Designing a minibinder against a Nocardioidaceae asparaginase

A tyrosine on a surface loop marks this site on an asparaginase from Nocardioidaceae. Beside it runs a helix with exposed leucines, followed by a glycine-rich loop with arginines on either side. The binder is a 72-residue minibinder. All structures and outcomes here come from computational prediction, and none has been checked by experiment.

Target sequence: MDVIAEVERSGLVESRHRGVAVRVDADGAVVWAIGEPDTVIYPRSTNKPFQALAMLRAGLPLTGEYLALAAASHSAEPFHLEAVREVLSRAGLSEGALQTPPSYPVDLHEHANVLRAGGGRLRIRHDCSGKHAAMLLTCVENGWSTENYLDLEHPLQQTITEVFSELTDGRPAAIGIDGCGAPQHATSVRHLATGIARIATAADGTLEARLRDAMMAHPTYVSGTRRGEARFMTEMPGVLAKSGAEAVFVVGLPDGTAIVVKVEDGGERALLAVAGRAVELAGWSAPILTERPQILGGGQPVGEIRVAF

Starting binder sequence: GEDPEDMTVEEKADEIVDLLASYIDQGEEQRLRELLEIFFAGVDDPELKKAVEDAIDSFFDRYGQFFHSSFS

Backbone model:
């Protein structure tokens, strides 16, 4: 992988982050690339748009913020948890049906709020619990078991594999177990970008467009009030964005292209800056694109992270 | 909150100590530092603040003793 960011401390480049950054259209054509576009990765939570699309194709009866929540890596803010409970209630299920691991919020401010209130780890506080609630509702709507909805052979997971393969132009290179326990599908950076571009450019009235529009209309339901992808979508109307663990970030653009960034070592400190530069090169301007992560020494700024392109 | 149980000040402090051990075992000390900074910036209850500060100090005193013993 190529150098995509440099970390400066007191005038010296102290470290470099390597990765892949690509812009690809809905036919899989590479507009530009840094690093190898055919690098295989696990998309992690950037897979959620394909999972939510599969649920919609299987009859998931959600719209608006609840549909955005089906594709969310949420922050467990009160409105997220209320929405997860509402989706579970529509399925006739309790929080006990969730198979997400008991967790604290991924957002450190909400994590601190939980600790100050004397709360602990809960399954509903997992950032994937909205997706899991939507999976359970999809199962109920189809008469499928809710006891094994994460098994790869479960009809829900088979439907997800089919939709993922269709949108990303091929069979998964591998299928693993994600942090939430759900199957996740490896593909190339190029093919992931192709799938996102297809969702971004989908015609009005399609399920792809319904999902895209729900996510863009409800960015804080997709992640949270302090999250980068929510700022991308809020500050740049018409842009679709989703982050994933191990430093994966996807952007769908209204011109019918998509951007994917993967930082090689999974470190996230350079991720938004690299993604922001790629979006800037696509002709966008927004406050989040001008921000540079700061490097501290003695509690004071002594350097910054710079994108290498 | 949304939890089914209310914790005493001492129970809240013990939960944070358990979290400290987990973060250190996973090598995530920088994330732990950030979390604690955010926690203390927002804590209004002086009894909770002191209990958590004392528990952290006690934990690092014991952890530092263990750490020194392991590397001496």
């Amino acid at each position: 992988m190529d150098v995509i960011a440099e970390v400066e401390r007191s005038g010296l480049v102290e470290s470099r982050h390597r990765g892949v950054a690509v812009r690809v259209d809905a036919d899989g054509a590479v507009v530009w690339a840094i690093g190898e576009p055919d690098t295989v990765i696990y998309p992690r939570s950037t897979n959620k748009p394909f999972q939510a699309l599969a649920m919609l194709r299987a009859g998931l009866p959600l719209t608006g913020e609840y549909l955005a929540l089906a594709a969310a890596s949420h922050s467990a803010e009160p409105f997220h948890l209320e929405a997860v409970r509402e989706v579970l209630s529509r399925a006739g299920l309790s929080e006990g049906a969730l198979q997400t691991p008991p967790s604290y919020p991924v957002d450190l401010h909400e994590h601190a709020n939980v600790l100050r209130a004397g709360g602990g780890r809960l399954r509903i506080r997992h950032d994937c619990s909205g997706k899991h609630a939507a999976m359970l509702l999809t199962c109920v709507e189809n008469g499928w078991s809710t006891e094994n909805y994460l098994d790869l052979e479960h009809p829900l997971q088979q439907t997800i594999t089919e939709v993922f393969s269709e949108l990303t132009d091929g069979r998964p290179a591998a299928i693993g177990i994600d942090g939430c326990g759900a199957p996740q599908h490896a593909t190339s950076v190029r093919h992931l970008a192709t799938g996102i571009a297809r969702i971004a450019t989908a015609a009005d009235g399609t399920l792809e467009a319904r999902l895209r529009d729900a996510m863009m209309a409800h960015p804080t339901y997709v992640s949270g009030t302090r999250r980068g992808e929510a700022r991308f979508m809020t500050e740049m109307p018409g842009v679709l964005a989703k982050s994933g663990a191990e430093a994966v970030f996807v952007v769908g653009l209204p011109d019918g292209t998509a951007i994917v960034v993967k930082v090689e070592d999974g470190g996230e400190r350079a991720l938004l800056a690299v993604a922001g530069r790629a979006v800037e090169l696509a002709g966008w301007s927004a406050p989040i694109l001008t921000e540079r992560p700061q490097i501290l020494g003695g509690g004071q700024p002594v350097g910054e992270i710079r994108v290498a392109f | 909150g949304e939890d089914p149980e209310d914790m005493t000040v001492e129970e809240k402090a013990d939960e944070i100590v358990d979290l400290l051990a987990s973060y250190i075992d996973q090598g995530e000390e920088q994330r732990l530092r950030e979390l604690l900074e955010i926690f203390f910036a927002g804590v209004d209850d002086p009894e909770l603040k002191k209990a958590v500060e004392d528990a952290i100090d006690s934990f690092f005193d014991r952890y530092g003793q263990f750490f020194h013993s392991s590397f001496s």

The starting binder meets the target with two helices and its N-terminal loop. On its first helix, K12 rests against target G118, E15 hydrogen-bonds to target Y104, I16 meets target L115, and L19 lies against target Y104, H111 and L115. On its second helix, R31, E34, L35 and I38 surround target L108, while F39 covers target L115 and R116. In the binder's loop, M7 touches target G118 and D3 forms a salt bridge with target R125.

Each variant carries mutations in the binder and is compared with the reference, meaning the best design so far. The starting design is the first reference.

Variant 1 changes L to P at position 19 and I to T at position 38, and is predicted to diminish binding. In the reference, binder L19 covers target Y104, H111 and L115, and binder I38 covers target L108, H109 and A112. The variant cannot be placed reliably on the target, so its contacts are unknown. Proline tends to break helices and threonine offers less nonpolar surface than isoleucine, so either could be responsible.

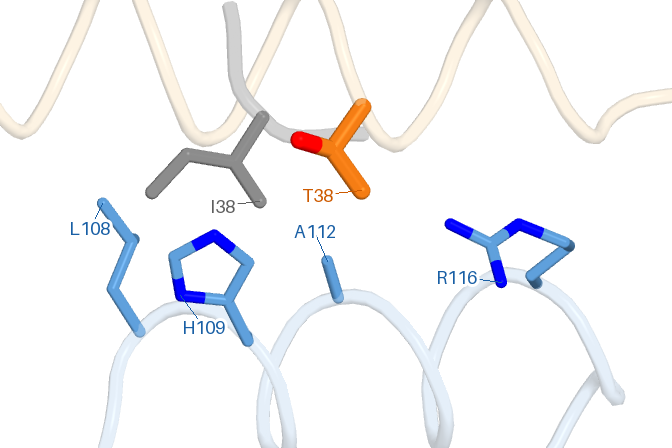
I to T at position 38 is shown near target L108, H109, A112 and R116, with the old side chain gray, the new one orange and target residues blue. Throughout, dashed lines are the polar contacts of just the one model drawn; some don't hold up in repeat predictions, and the text doesn't count them.

Variant 2, with E to Y at position 2 and G to Y at position 42, is expected to hurt badly. Binder E2 only grazes target R85, as binder G42 does target R116, and the variant has no dependable bound structure. With so little contact to lose, the trouble may lie in the added bulk, perhaps a ring where the second helix has little room.

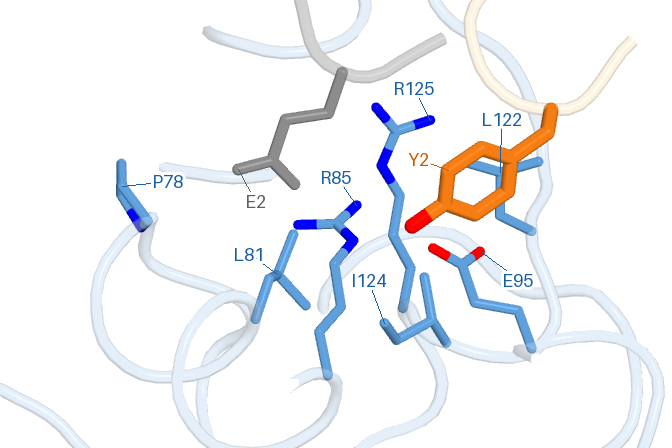
E to Y at position 2 is overlaid on the reference pose, near target R85, E95, L122 and R125.

Variant 3 combines D to E at position 3, L to A at position 19 and I to K at position 38, and is predicted to diminish binding sharply. Its placement is uncertain, leaving open whether the salt bridge to target R125 survives. Alanine probably leaves a gap beside target Y104 and L115, while lysine would bring a charge to the nonpolar patch at target L108 and A112.

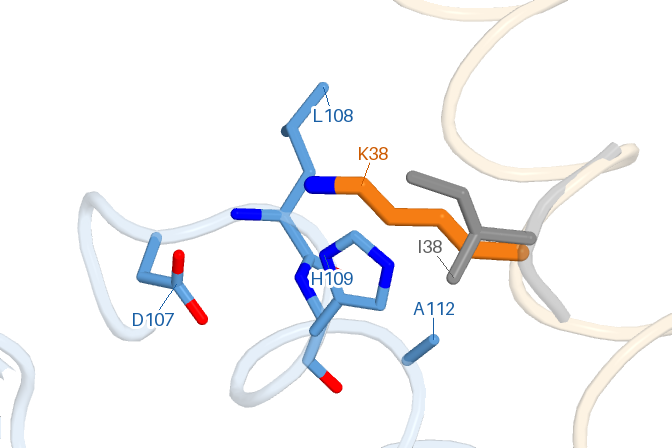
I to K at position 38 is overlaid on the reference pose, beside target D107, L108, H109 and A112.

In variant 4, K to R at position 12 and R to E at position 31 leave predicted binding about the same. Binder R12 rests on target G118 as the lysine does. Binder E31 gives up the arginine's hydrogen bond to the backbone of target V106 and only brushes target L108, which suggests that these contacts are dispensable here. The starting design remains the reference.

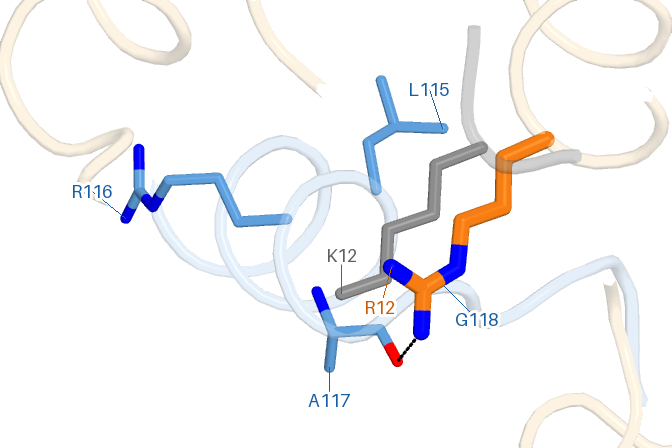
K to R at position 12 is shown with target L115, R116, A117 and G118.

Variant 5 makes G to S at position 1 and D to E at position 3, and is expected to help. Binder G1 has no lasting contact, whereas S1 hydrogen-bonds through its backbone to target E95. Binder E3 keeps the salt bridge with target R125 and adds a hydrogen bond to the backbone of target G120. Either mutation could help anchor the N-terminal loop, and both pass into the new reference.

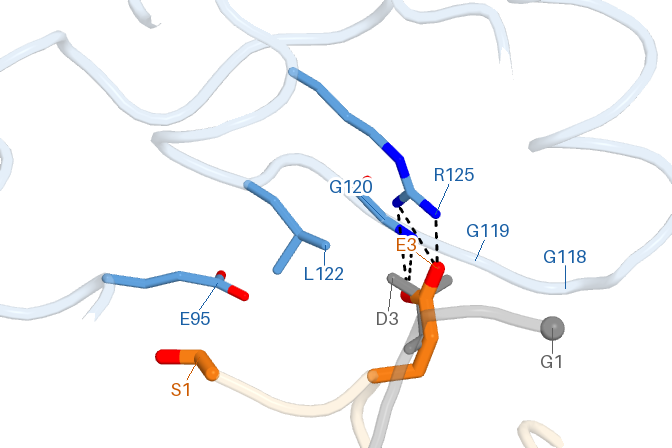
D to E at position 3 and G to S at position 1 are shown with target E95, G119, G120 and R125.

Variant 6 brings K to Q at position 12, S to E at position 22 and Q to F at position 65, which together are predicted to boost binding. Binder Q12 stays against target G118, and position 65 has no stable contact before or after. Binder E22 forms a salt bridge with target R121, where serine has no regular partner. Elsewhere, binder S1 gains a hydrogen bond to target R85, and binder E3 loses its bond to target G120. The new charge pair is a plausible contributor, though it is not tested alone. All three mutations are kept.

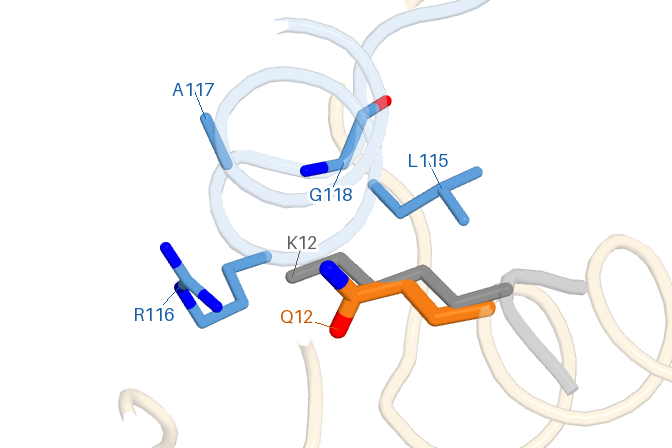
K to Q at position 12 is shown beside target L115, R116, A117 and G118.

Variant 7 changes L to M at position 19, I to N at position 38 and G to Q at position 42, and is expected to hurt greatly. No trustworthy pose emerges. Asparagine seems a poor substitute for isoleucine against target L108 and A112, but a more flexible methionine beside target Y104, or a new side chain near target R116, could also contribute.

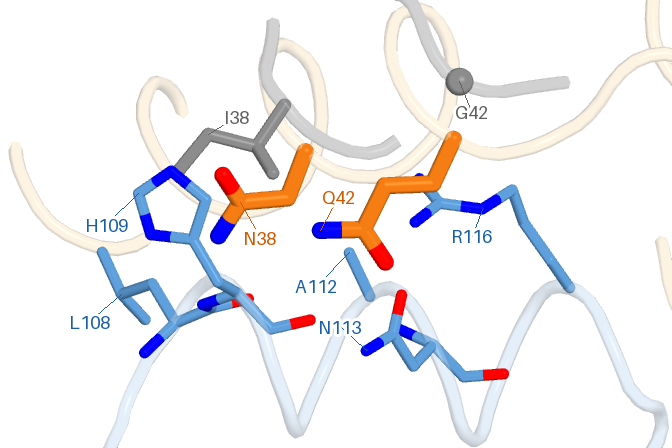
I to N at position 38 and G to Q at position 42 are overlaid on the reference pose, near target L108, H109, A112, N113 and R116.

With E to Y at position 5 and D to K at position 6, variant 8 is predicted to boost binding. Neither old residue holds a contact, and the new ones only skim the target, Y5 at G118 and K6 at A117 and G118. The clearer changes are nearby. Binder E3 settles against target G119 and regains its bond to the G120 backbone, while binder Q12 bonds to the backbone of target L115. The pair may act indirectly by reseating the loop. This variant becomes the reference.

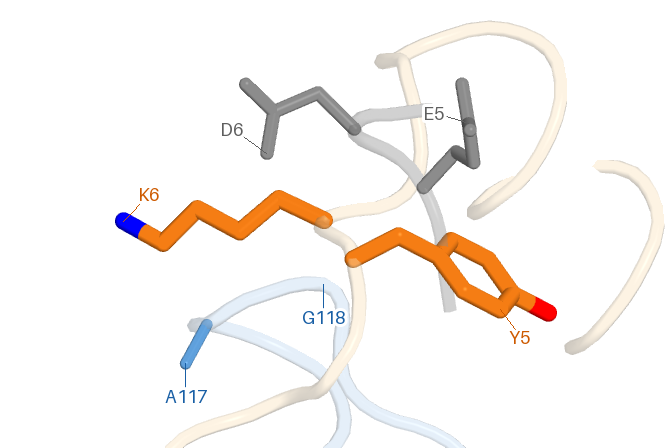
D to K at position 6 and E to Y at position 5 are shown with target A117 and G118.

Variant 9, with L to I at position 19 and D to K at position 44, is expected to make little difference. Binder I19 touches target Y104 and L115 just as leucine does in the current reference, and neither residue at position 44 engages the target consistently. Binder E3 loses its bond to target G120 without evident cost. The mutations are not kept.

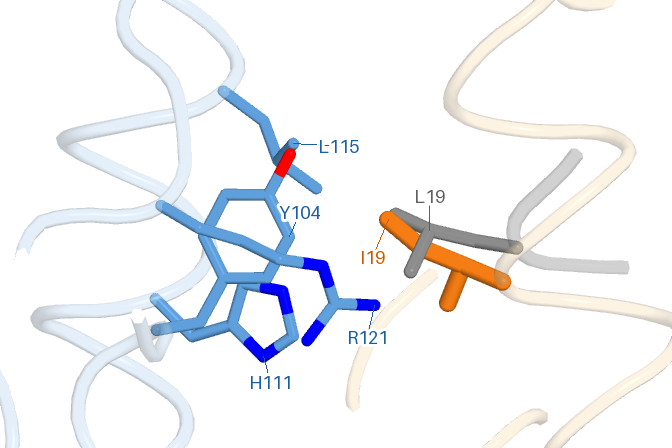
L to I at position 19 is shown among target Y104, H111, L115 and R121.

Variant 10 makes S to V at position 1, K to T at position 6 and V to Y at position 43, and is predicted to diminish binding substantially. Binder V1 loses the serine's backbone hydrogen bond to target R85, and binder E3 lets go of target G119 and G120. Positions 6 and 43 keep only glancing contacts. A loosened N-terminal loop may be part of the explanation, although these modest changes do not clearly account for so large a drop.

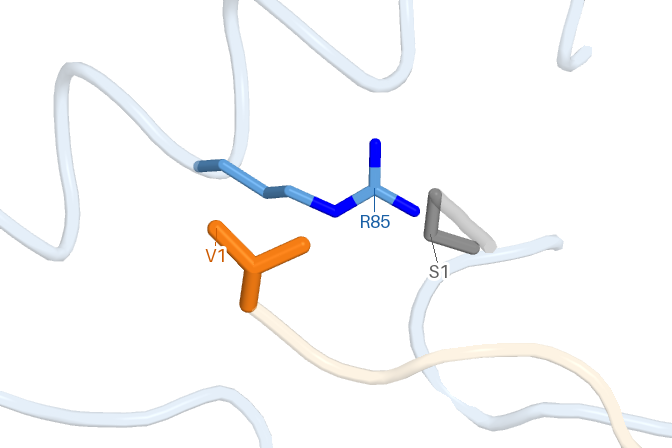
S to V at position 1 is shown near target R85, with the reference binder overlaid on the variant's pose.

Variant 11 pairs V to I at position 9 with L to I at position 19, and predicted binding is essentially unchanged. Position 9 has no persistent target contact with either residue, and binder I19 again preserves the packing against target Y104 and L115. The reference stays as it is.

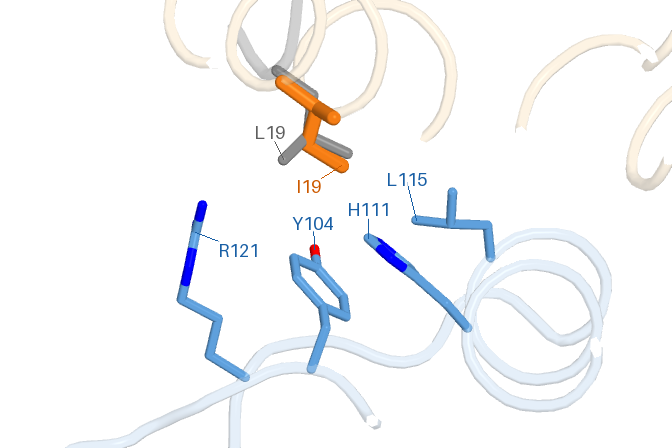
L to I at position 19 is shown with target Y104, H111, L115 and R121.

Variant 12 restores two starting residues, S to G at position 1 and E to D at position 3, and adds V to S at position 43. The set is expected to hurt. Binder G1 loses the bond to target R85. Binder D3 still bonds to target G120 and R125, but the shorter side chain no longer lies against target G119. Position 43 remains at the fringe of target R116. The result agrees with variant 5, though the third mutation may share the blame.

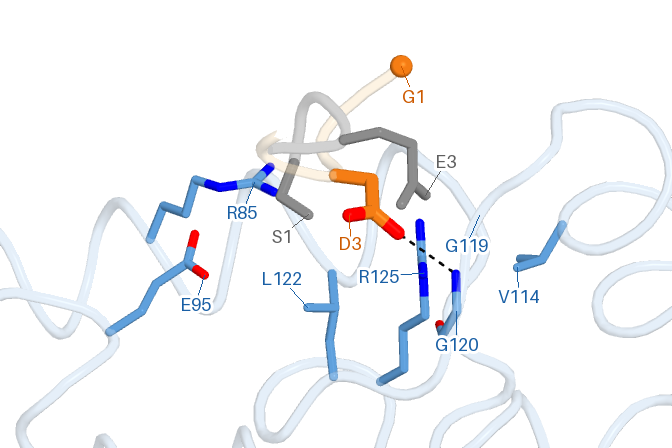
E to D at position 3 and S to G at position 1 are shown with target R85, E95, G119, G120 and R125.

Variant 13 combines L to I at position 19, L to G at position 32 and F to Y at position 67, and is predicted to boost binding. Binder I19 now reaches target H111 as well as Y104 and L115. Positions 32 and 67 make no sustained contact before or after. Because the same isoleucine brings no gain in variants 9 and 11, its companions may shift how the helices sit, but the contacts do not settle this. All three mutations enter the reference.

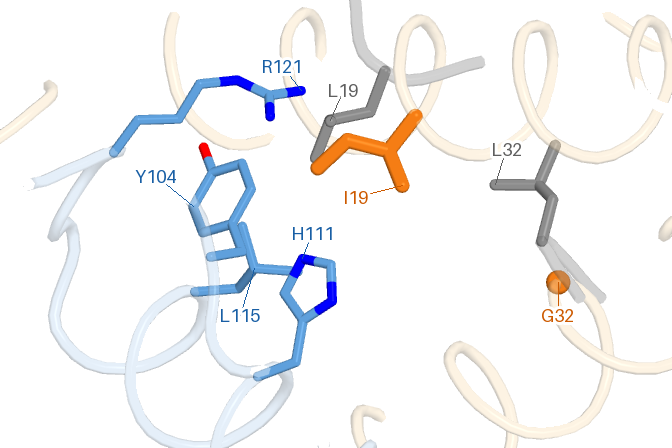
L to I at position 19 and L to G at position 32 are shown with target Y104, H111, L115 and R121.

In variant 14, S to A at position 1, M to L at position 7 and R to E at position 31 are expected to hurt. Binder A1 loses the bond to target R85 and most of the contact with target E95. Binder L7 preserves the packing and the backbone-to-backbone bond with target G118. Binder E31 still meets target L108 but loses the bond to target V106, and binder Q12 loses a bond to the backbone of target R116. Since E31 is tolerated in variant 4, position 1 is a reasonable suspect.

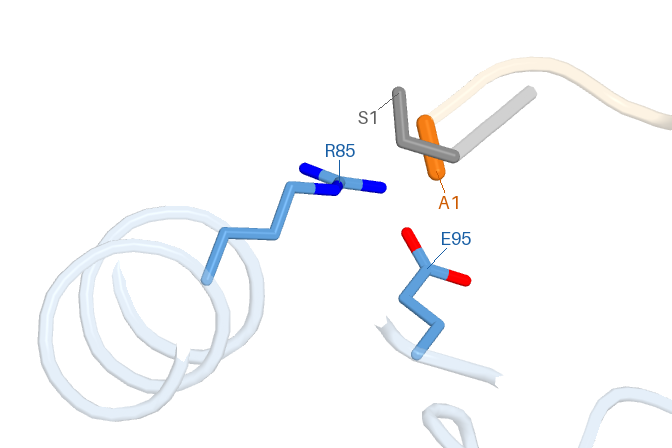
S to A at position 1 is shown beside target R85 and E95.

Variant 15 changes E to K at position 15, E to I at position 34 and G to Y at position 42, and is predicted to diminish binding steeply. In the reference, binder E15 lies against target Y104 and hydrogen-bonds to it, while binder E34 leans on target L108. The variant's pose is too uncertain to read. Lysine cannot accept a hydrogen bond as glutamate can, and tyrosine at position 42 may crowd the helix end, so there are several possible causes.

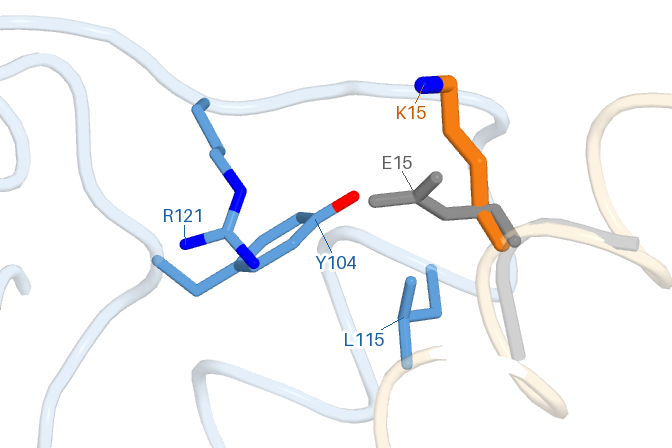
E to K at position 15 is overlaid on the reference pose, near target Y104, L115 and R121.

Variant 16, with E to Y at position 15 and L to V at position 35, is expected to hurt severely. Binder Y15 no longer holds target Y104. Binder V35 reaches only target L108, where leucine also spans H111 and A112. Binder M7 loses its backbone bond with target G118, and binder R31 parts from target V106 and L108. Weakening both helices at once probably unsettles the wider interface.

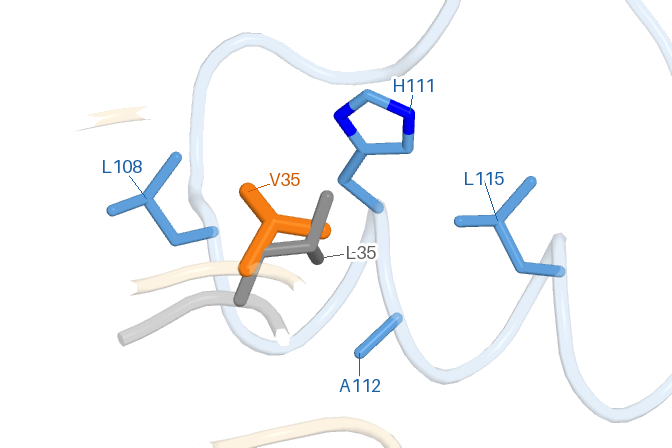
L to V at position 35 is shown with target L108, H111, A112 and L115.

The best design overall is variant 13, which also carries the mutations of variants 5, 6 and 8. It is predicted to bind far better than the starting design, and its interface is modelled with confidence.

Final binder sequence: SEEPYKMTVEEQADEIVDILAEYIDQGEEQRGRELLEIFFAGVDDPELKKAVEDAIDSFFDRYGFFYHSSFS

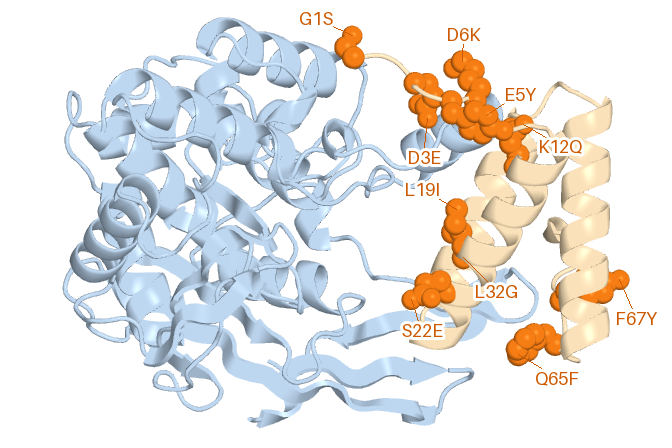
The whole final complex is shown with the target pale blue, the binder pale orange and the side chains that differ from the start as orange spheres.

The predictions favor a binder that covers the target helix from L108 to R116 with sizeable nonpolar side chains: I16, leucine or isoleucine at position 19, L35, I38 and F39. Around this core, they favor glutamate at position 15 to hydrogen-bond with target Y104, and the best design places Q12 against the target backbone and E34 and the apparently less critical R31 against target L108. An acid at position 22 can pair with target R121, although that bridge is not among the final contacts. In the N-terminal loop, the favored arrangement has serine at position 1 by target R85 and E95, glutamate at position 3 across target G119, G120 and R125, and the backbone of position 7 bonded to target G118.

The predictions disfavor variants with polar residues at position 38, proline, alanine or methionine at 19, a shorter side chain at 35, bulk at 42, or a replacement for binder S1 or E15. Each of these mutations appears only alongside others, so they are patterns to avoid whose individual costs remain uncertain.